The difficulty with this site on the Amphi-Trp domain-containing protein from Halobacteria is that it offers very little greasy surface. A small patch of alanine, leucine and valine lies where a helix meets a strand, surrounded by arginines and acidic residues. A binder has to cover that patch while accommodating charges of both signs.

Target sequence: MAEAGTDPTVIESLAVTTEDVVAAVEASDRDRRDAVLRVTPPFSPRMRARLHVEGGEGTYEGPEPIHVEPRAFVSDDVPRFPGRGAERWRSSVRDALQKRVILDTCSGRLTVRVSYLG

Starting minibinder, 63 residues: SHLLDPGASEEENARQILLHYRLLVEDLGMSWRRFLRYLSRPGREFFRRHFPEIAAAEEAAAA

Here is the predicted structure of the unmutated complex.
């Protein structure tokens, strides 16, 4: 019971909105803010990842959330944000979303499936 | 709500929703109307309660 929800290796899939991924990648590429996709415990086989903007983190207890770099969701073929033609670039990100991502956790690395909402 | 984490404190949720506003609207150029849709209804109510001055300014600018 104490181990329920604390072990990230139980995760099999993530659900995340396409909008959150595109925004996170753009923000990261532009060095505007520290944006990541965050997976918050308790952990279970089907998890939701959400856009999280780092800054002024408070102290908290319990298992740590997993932060996933935005580019982990996108094919290497998509160039960095170009400064212009933003909407065309955003379309290219949407067309290059990865079906699987690797999570770096305190319990090791695991590959999970990704479902894109919206 | 998309942005409201039930496992987070009200203050943590307020910090996050404000940071999303600054990222999506100020930095990335999302319109106020689109940001409101992004938030969903519970998020819109939460944002107006915690940041009424920002909401008022954005509504005035959109008019």
């Amino acid at each position: 019971m104490a181990e329920a929800g604390t072990d990230p290796t139980v995760i099999e899939s993530l659900a995340v909105t396409t909008e959150d991924v595109v925004a996170a990648v753009e923000a990261s590429d532009r060095d505007r803010r520290d944006a990541v996709l965050r997976v918050t415990p308790p952990f279970s086989p089907r998890m939701r990842a959400r856009l999280h903007v780092e800054g002024g983190e408070g102290t908290y207890e319990g298992p740590e959330p997993i932060h996933v770099e935005p580019r982990a969701f996108v094919s290497d073929d998509v160039p960095r944000f170009p400064g212009r033609g933003a909407e065309r670039w955003r379309s290219s990100v949407r067309d290059a979303l990865q079906k699987r991502v690797i999570l770096d956790t305190c319990s090791g690395r695991l590959t999970v499936r990704v479902s894109y909402l919206g | 709500s998309h942005l409201l984490d039930p496992g987070a404190s009200e203050e943590e949720n307020a910090r996050q929703i404000l940071l999303h506003y600054r990222l999506l609207v100020e930095d990335l150029g999302m319109s106020w109307r689109r940001f409101l849709r992004y938030l969903s209804r519970p998020g819109r109510e939460f944002f107006r309660r915690h940041f009424p001055e920002i909401a008022a300014a954005e509504e005035a600018a959109a008019a």

The structures and binding effects here are a prediction model's presumably sensible guesses, and none has been measured. Each mutant is compared with the parent sequence, meaning the best design up to that point.

The first mutant is A8E/H20R. Binder A8 sits in a loop with no lasting partner, while H20, on helix 1, lies against target L51 and hydrogen-bonds to its backbone. The predicted effect is positive, and both swaps enter the parent sequence. Binder R20 preserves the histidine's contacts, and E8 forms a salt bridge with target R38, rests against T40 and Y60, and hydrogen-bonds to Y60. Binder H2 also picks up target R48. The glutamate's new foothold is the likeliest explanation, though the swaps are not tested separately.

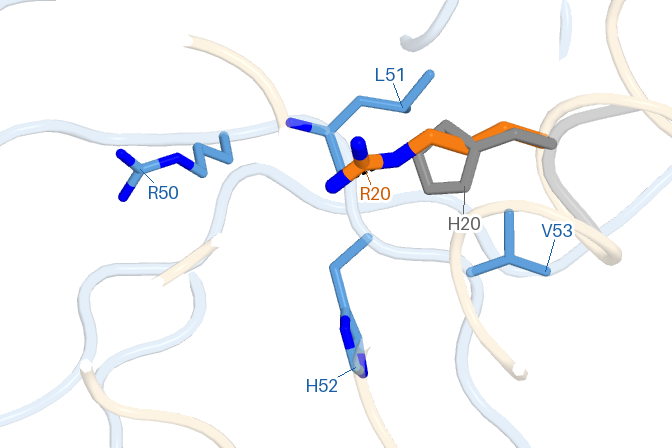
H20R beside target R50, L51, H52 and V53, with the old side chain gray, the new one orange and target residues blue. Dashes in these pictures mark polar contacts in a single prediction; the text goes by what most predictions agree on, which may be fewer bonds.

D27E/Y38R changes a helix 1 aspartate that pairs with target R33 and a helix 2 tyrosine that touches target E19 and hydrogen-bonds to D20. This mutant ranks far lower. Binder E27 shifts to target R32, the new arginine pairs with target E19 and D20, and binder H2 lets go of target R48. The charges look well matched, but exposed salt bridges may be poor compensation for losing an aromatic ring.

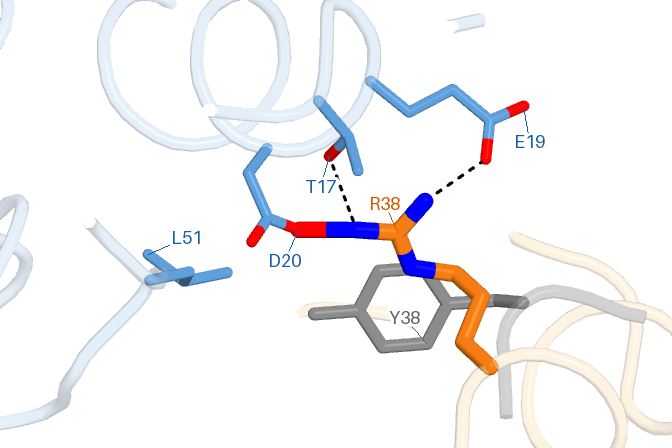
Y38R with target T17, E19, D20 and L51.

In H2R/L28M, the binder's loop histidine starts out bonded to target R48 and R50, and its helix 1 leucine nestles among target A23, E26 and R30. The pair is predicted to bind much worse. Binder R2 keeps the backbone bonds, while M28 touches target E26 and A27 and leaves A23 and R30. Methionine may fit less snugly, and added positive charge near target arginines could also hurt.

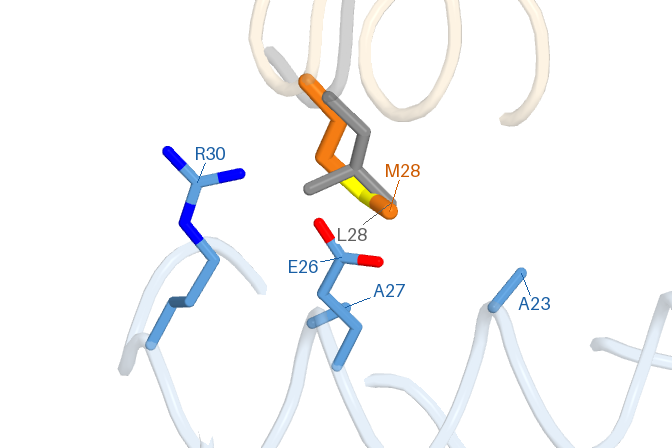
L28M with target A23, E26, A27 and R30.

E12D/L23F alters two helix 1 residues: E12 only grazes target H52 and E57, whereas L23 sits against target A27, R33 and L51. The predicted effect is strongly negative. The model finds no reliable placement for the binder, so there are no new contacts to interpret. Phenylalanine may be too bulky for a spot that suits leucine, although the shorter acid could contribute.

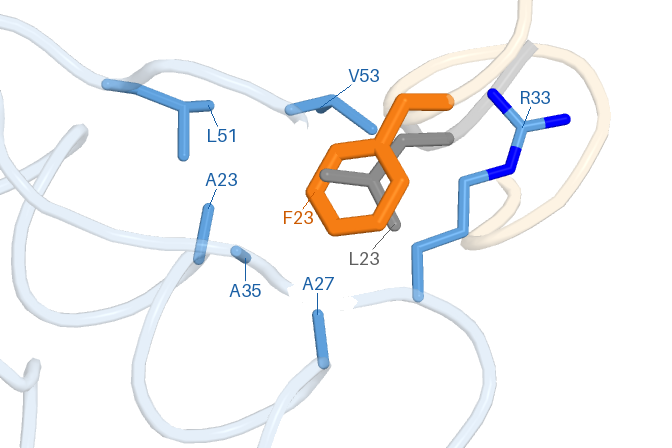
L23F among target A23, A27, R33, A35, L51 and V53.

Next is L3V/E58A. Binder L3, in the opening loop, brushes target R50, and E58, on helix 4, has no persistent contact. The mutant ranks higher and becomes the parent sequence. Binder V3 still only brushes that arginine, A58 stays clear of the target, and E8 gains a hydrogen bond to target T40 while some nearby packing is lost. These small changes do not really explain the gain.

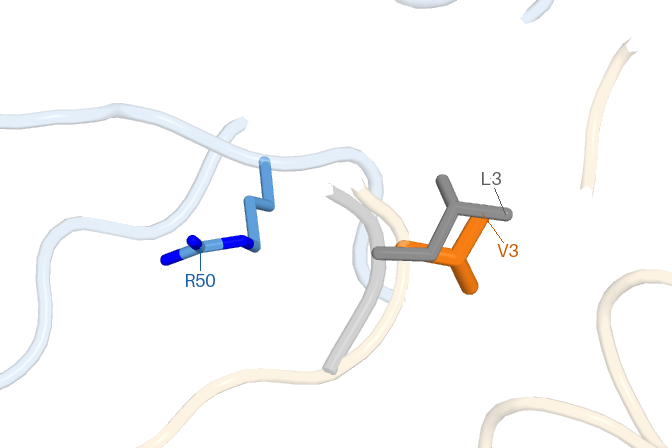
L3V near target R50.

H2D/Y38R replaces the histidine whose backbone bonds to target R50 and the tyrosine lying by target E19 and D20. It is expected to reduce affinity. Binder D2 retains the backbone bond, and the new arginine pairs with target E19, but binder R34 loses its own bridge to that glutamate. The two helix 2 arginines may be competing for one partner here.

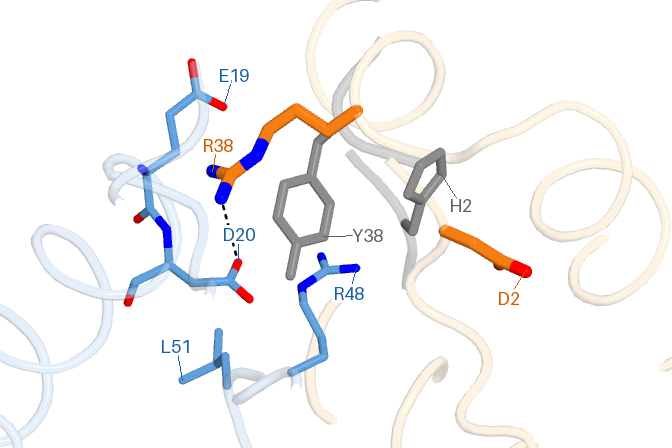
H2D and Y38R with target E19, D20, R48 and L51.

With L23E/R34G, the swaps fall on the leucine covering target A27, R33 and L51 and on the helix 2 arginine that pairs with target E19, close to target R94. Predicted binding is far worse, and no trustworthy complex emerges. Burying a carboxylate on a nonpolar patch is probably costly, while glycine removes a salt bridge and may loosen the helix.

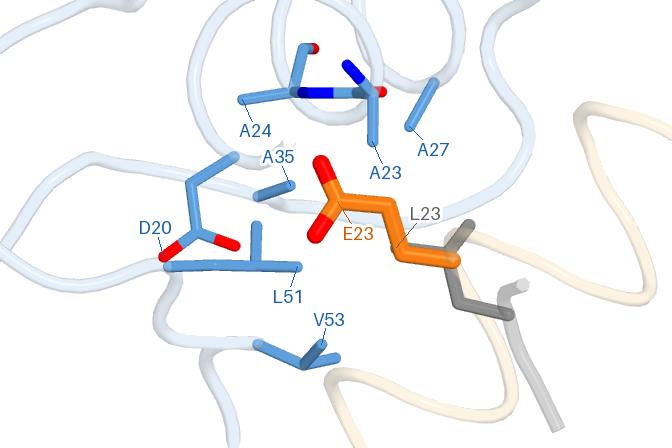
L23E laid onto the earlier design's pose, with target D20, A23, A24, A27, A35, L51 and V53.

D5Q/R15T involves a loop aspartate that pairs with target R50 and hydrogen-bonds to T40, plus a helix 1 arginine that bonds to the backbone of target G55 and G56. This one ranks lower. Binder Q5 hardly reaches the old partners, T15 has no stable contact, and E8 loses its hydrogen bonds. Both the missing charge and threonine's short reach are plausible causes.

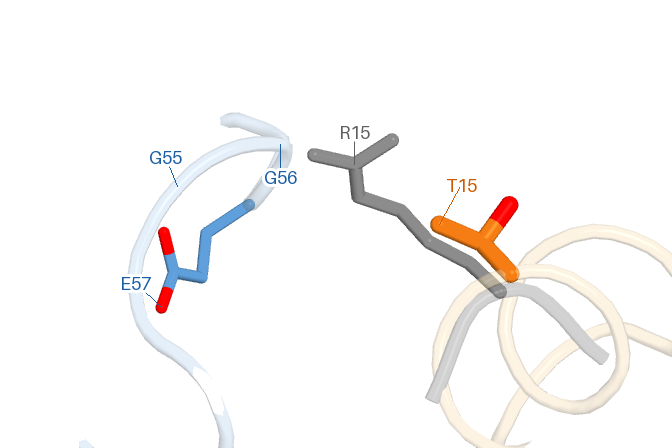
R15T beside target G55, G56 and E57.

L28G/R34K exchanges the leucine against target A23, E26 and R30 and the arginine paired with target E19. A large drop in affinity is predicted. Binder G28 makes only a backbone hydrogen bond to target R90, and K34 loses the salt bridge while staying near the like charge of target R94. Lost packing and uncompensated repulsion probably add up.

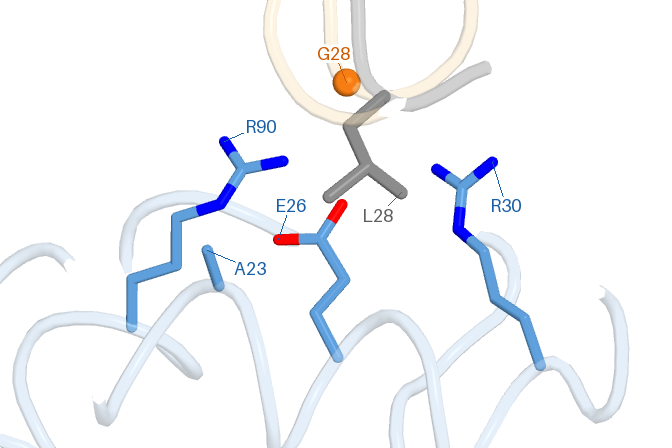
L28G with target A23, E26, R30 and R90.

E8N/L28I takes the glutamate held by target R38, T40 and Y60, together with that same leucine on the target helix. The predicted effect is negative. Binder N8 makes no lasting contact, and I28 leaves target A23 while adding A27 and R32. Binder D27 also loses its bridge to target R33. Asparagine lacks both reach and charge, and isoleucine's different branching may shift the end of helix 1.

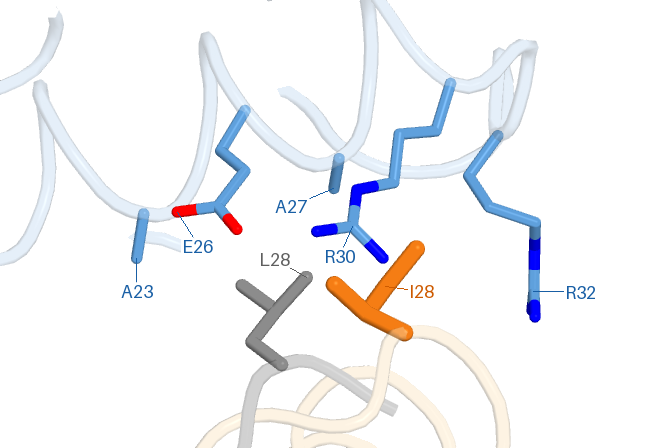
L28I among target A23, E26, A27, R30 and R32.

In R15Y/D27S, the outgoing arginine bonds to the backbone of target G55 and G56, and the aspartate pairs with target R33. The mutant ranks far below the parent sequence. Binder Y15 leans on target G56 without those hydrogen bonds, and S27 merely skims target R32. Helix 1 loses a polar attachment toward each end, which likely explains the result.

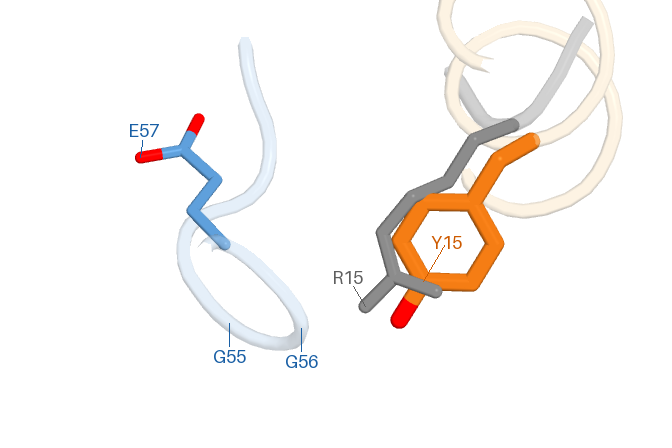
R15Y beside target G55, G56 and E57.

E8A/L28M restores the starting alanine in place of the glutamate at target R38, T40 and Y60, and changes the leucine at target A23, E26 and R30. It is predicted to bind much worse. Binder A8 has no steady partner, and M28 again misses target R30. The swaps probably weaken two separate parts of the interface at once.

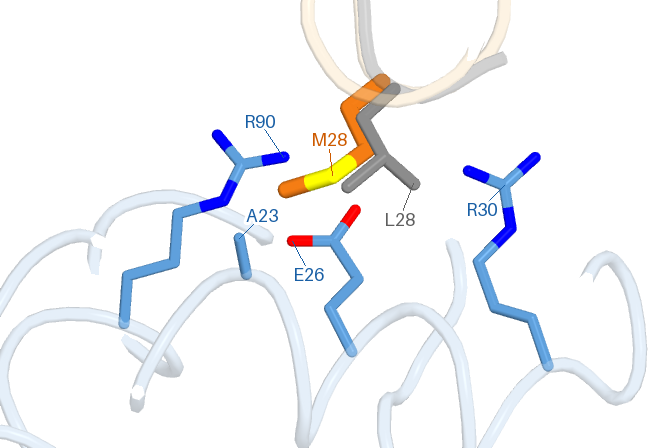
L28M with target A23, E26, R30 and R90.

E8A/Y38R combines that loop swap with replacement of the tyrosine at target E19 and D20. The expected loss of affinity is large. Alanine gives up the glutamate's whole network, and the new arginine bridges to target E19 but has no bond to D20. Every mutant containing Y38R has ranked lower, which suggests tyrosine fits better, though that swap never appears alone.

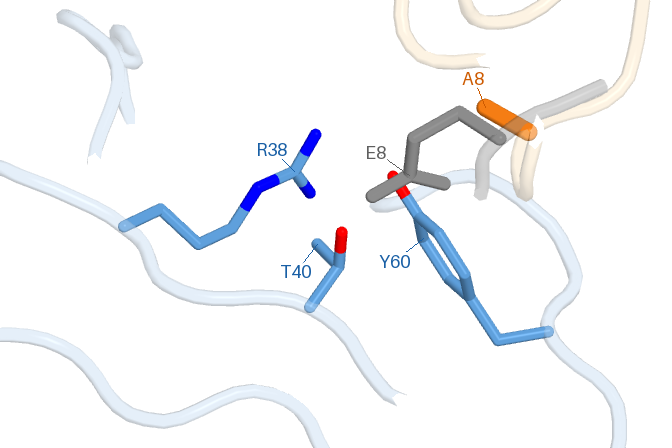
E8A with target R38, T40 and Y60.

L4M/R22K changes a loop leucine in glancing contact with target R50 and a helix 1 arginine just within reach of target R33. The predicted effect is about neutral, so the parent sequence stays. Both new side chains touch the target as lightly as before, consistent with conservative swaps at the rim.

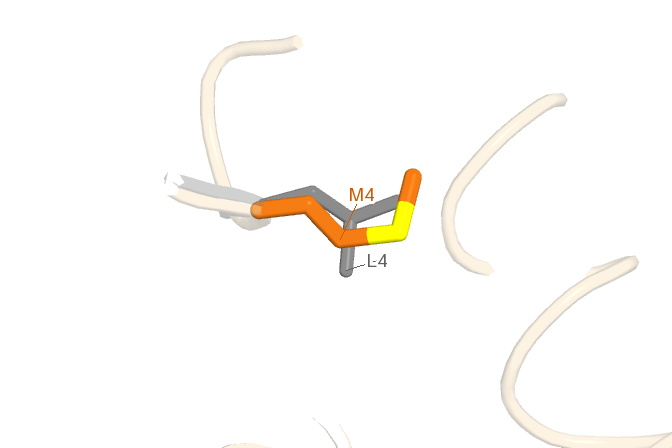
L4M, with no target residue close enough to be drawn.

V3Y/L23Q replaces the valine that brushes target R50 and the leucine on target A27, R33 and L51. It ranks far lower, and the model cannot settle on a bound arrangement. Phenylalanine, glutamate and glutamine at binder position 23 now share this result. Each comes with another swap, but the pattern suggests that both leucine's shape and its nonpolar character matter.

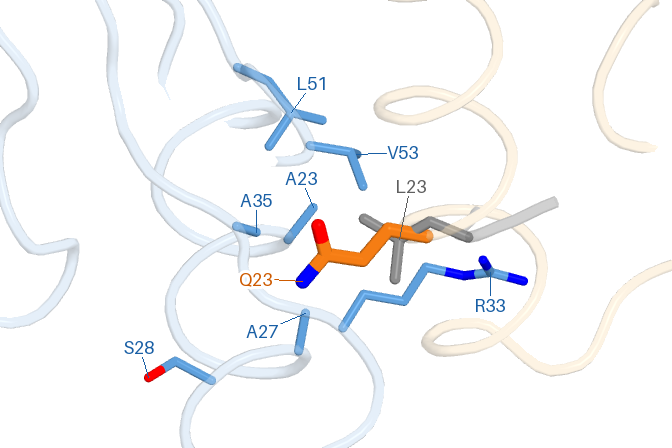
L23Q laid onto the earlier design's pose, with target A23, A27, S28, R33, A35, L51 and V53.

L19F/L28V swaps two helix 1 leucines, the first on target V53 and the second on target A23, E26 and R30. The predicted effect is strongly negative. Binder F19 still contacts target V53, but V28 holds only target E26, and binder L23 loses target R33. Valine is probably too short, although the larger ring could also displace the helix.

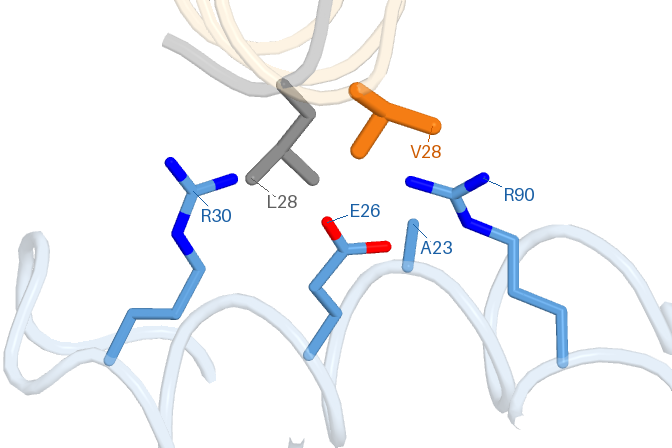
L28V with target A23, E26, R30 and R90.

H2D/D27E changes the histidine whose backbone bonds to target R50 and the aspartate paired with target R33. It is expected to enhance affinity, and both swaps are kept. Binder D2 makes backbone bonds to target R48 and R50, E27 lies against target R33 while keeping the salt bridge, and binder M30 gains contact with target E19. Acids plausibly suit both arginine-rich neighborhoods. Each swap previously ranked lower alongside Y38R, which further implicates that arginine.

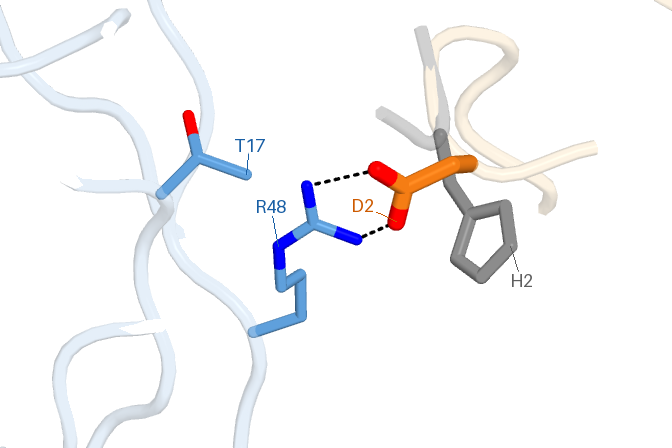
H2D near target T17 and R48.

That mutant is the best overall, carrying H2D/L3V/A8E/H20R/D27E/E58A. It ranks far above the start, and its interface is predicted with confidence.

Final sequence: SDVLDPGESEEENARQILLRYRLLVEELGMSWRRFLRYLSRPGREFFRRHFPEIAAAAEAAAA

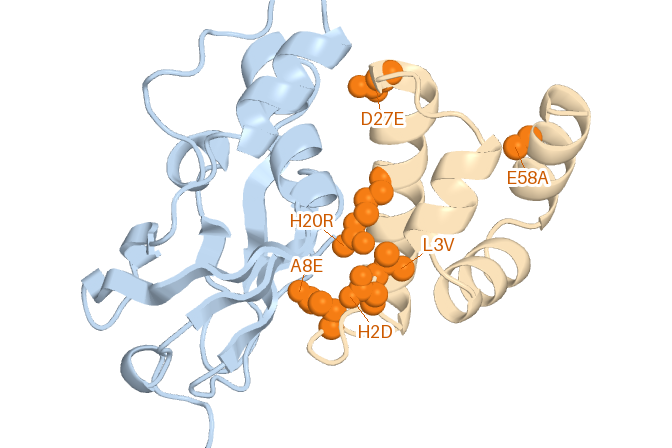
The whole final complex, with the target pale blue, the binder pale orange and side chains that differ from the start as orange spheres.

For this target, the predictions favor a stripe of binder leucines: L19 on target V53, L23 on target A27, and L28 among target A23, E26 and R30. Beside it, long hydrogen-bond donors at binder R15, Q16 and R20 reach the target backbone at G56, V53 and L51, respectively.

Around that core, they favor acids facing the target's arginines: binder D5 at R50, E8 at R38 and E27 at R33, with binder D2 attaching through its backbone. The target's acidic E19 and D20 are best served by binder R34 and Y38.

Because the swaps come in pairs, the warnings rest on patterns. The predictions disfavor reshaping binder L23 or L28, shortening and neutralizing E8, giving up R15 or R34, and trading Y38 for arginine, however attractive the extra salt bridge looks.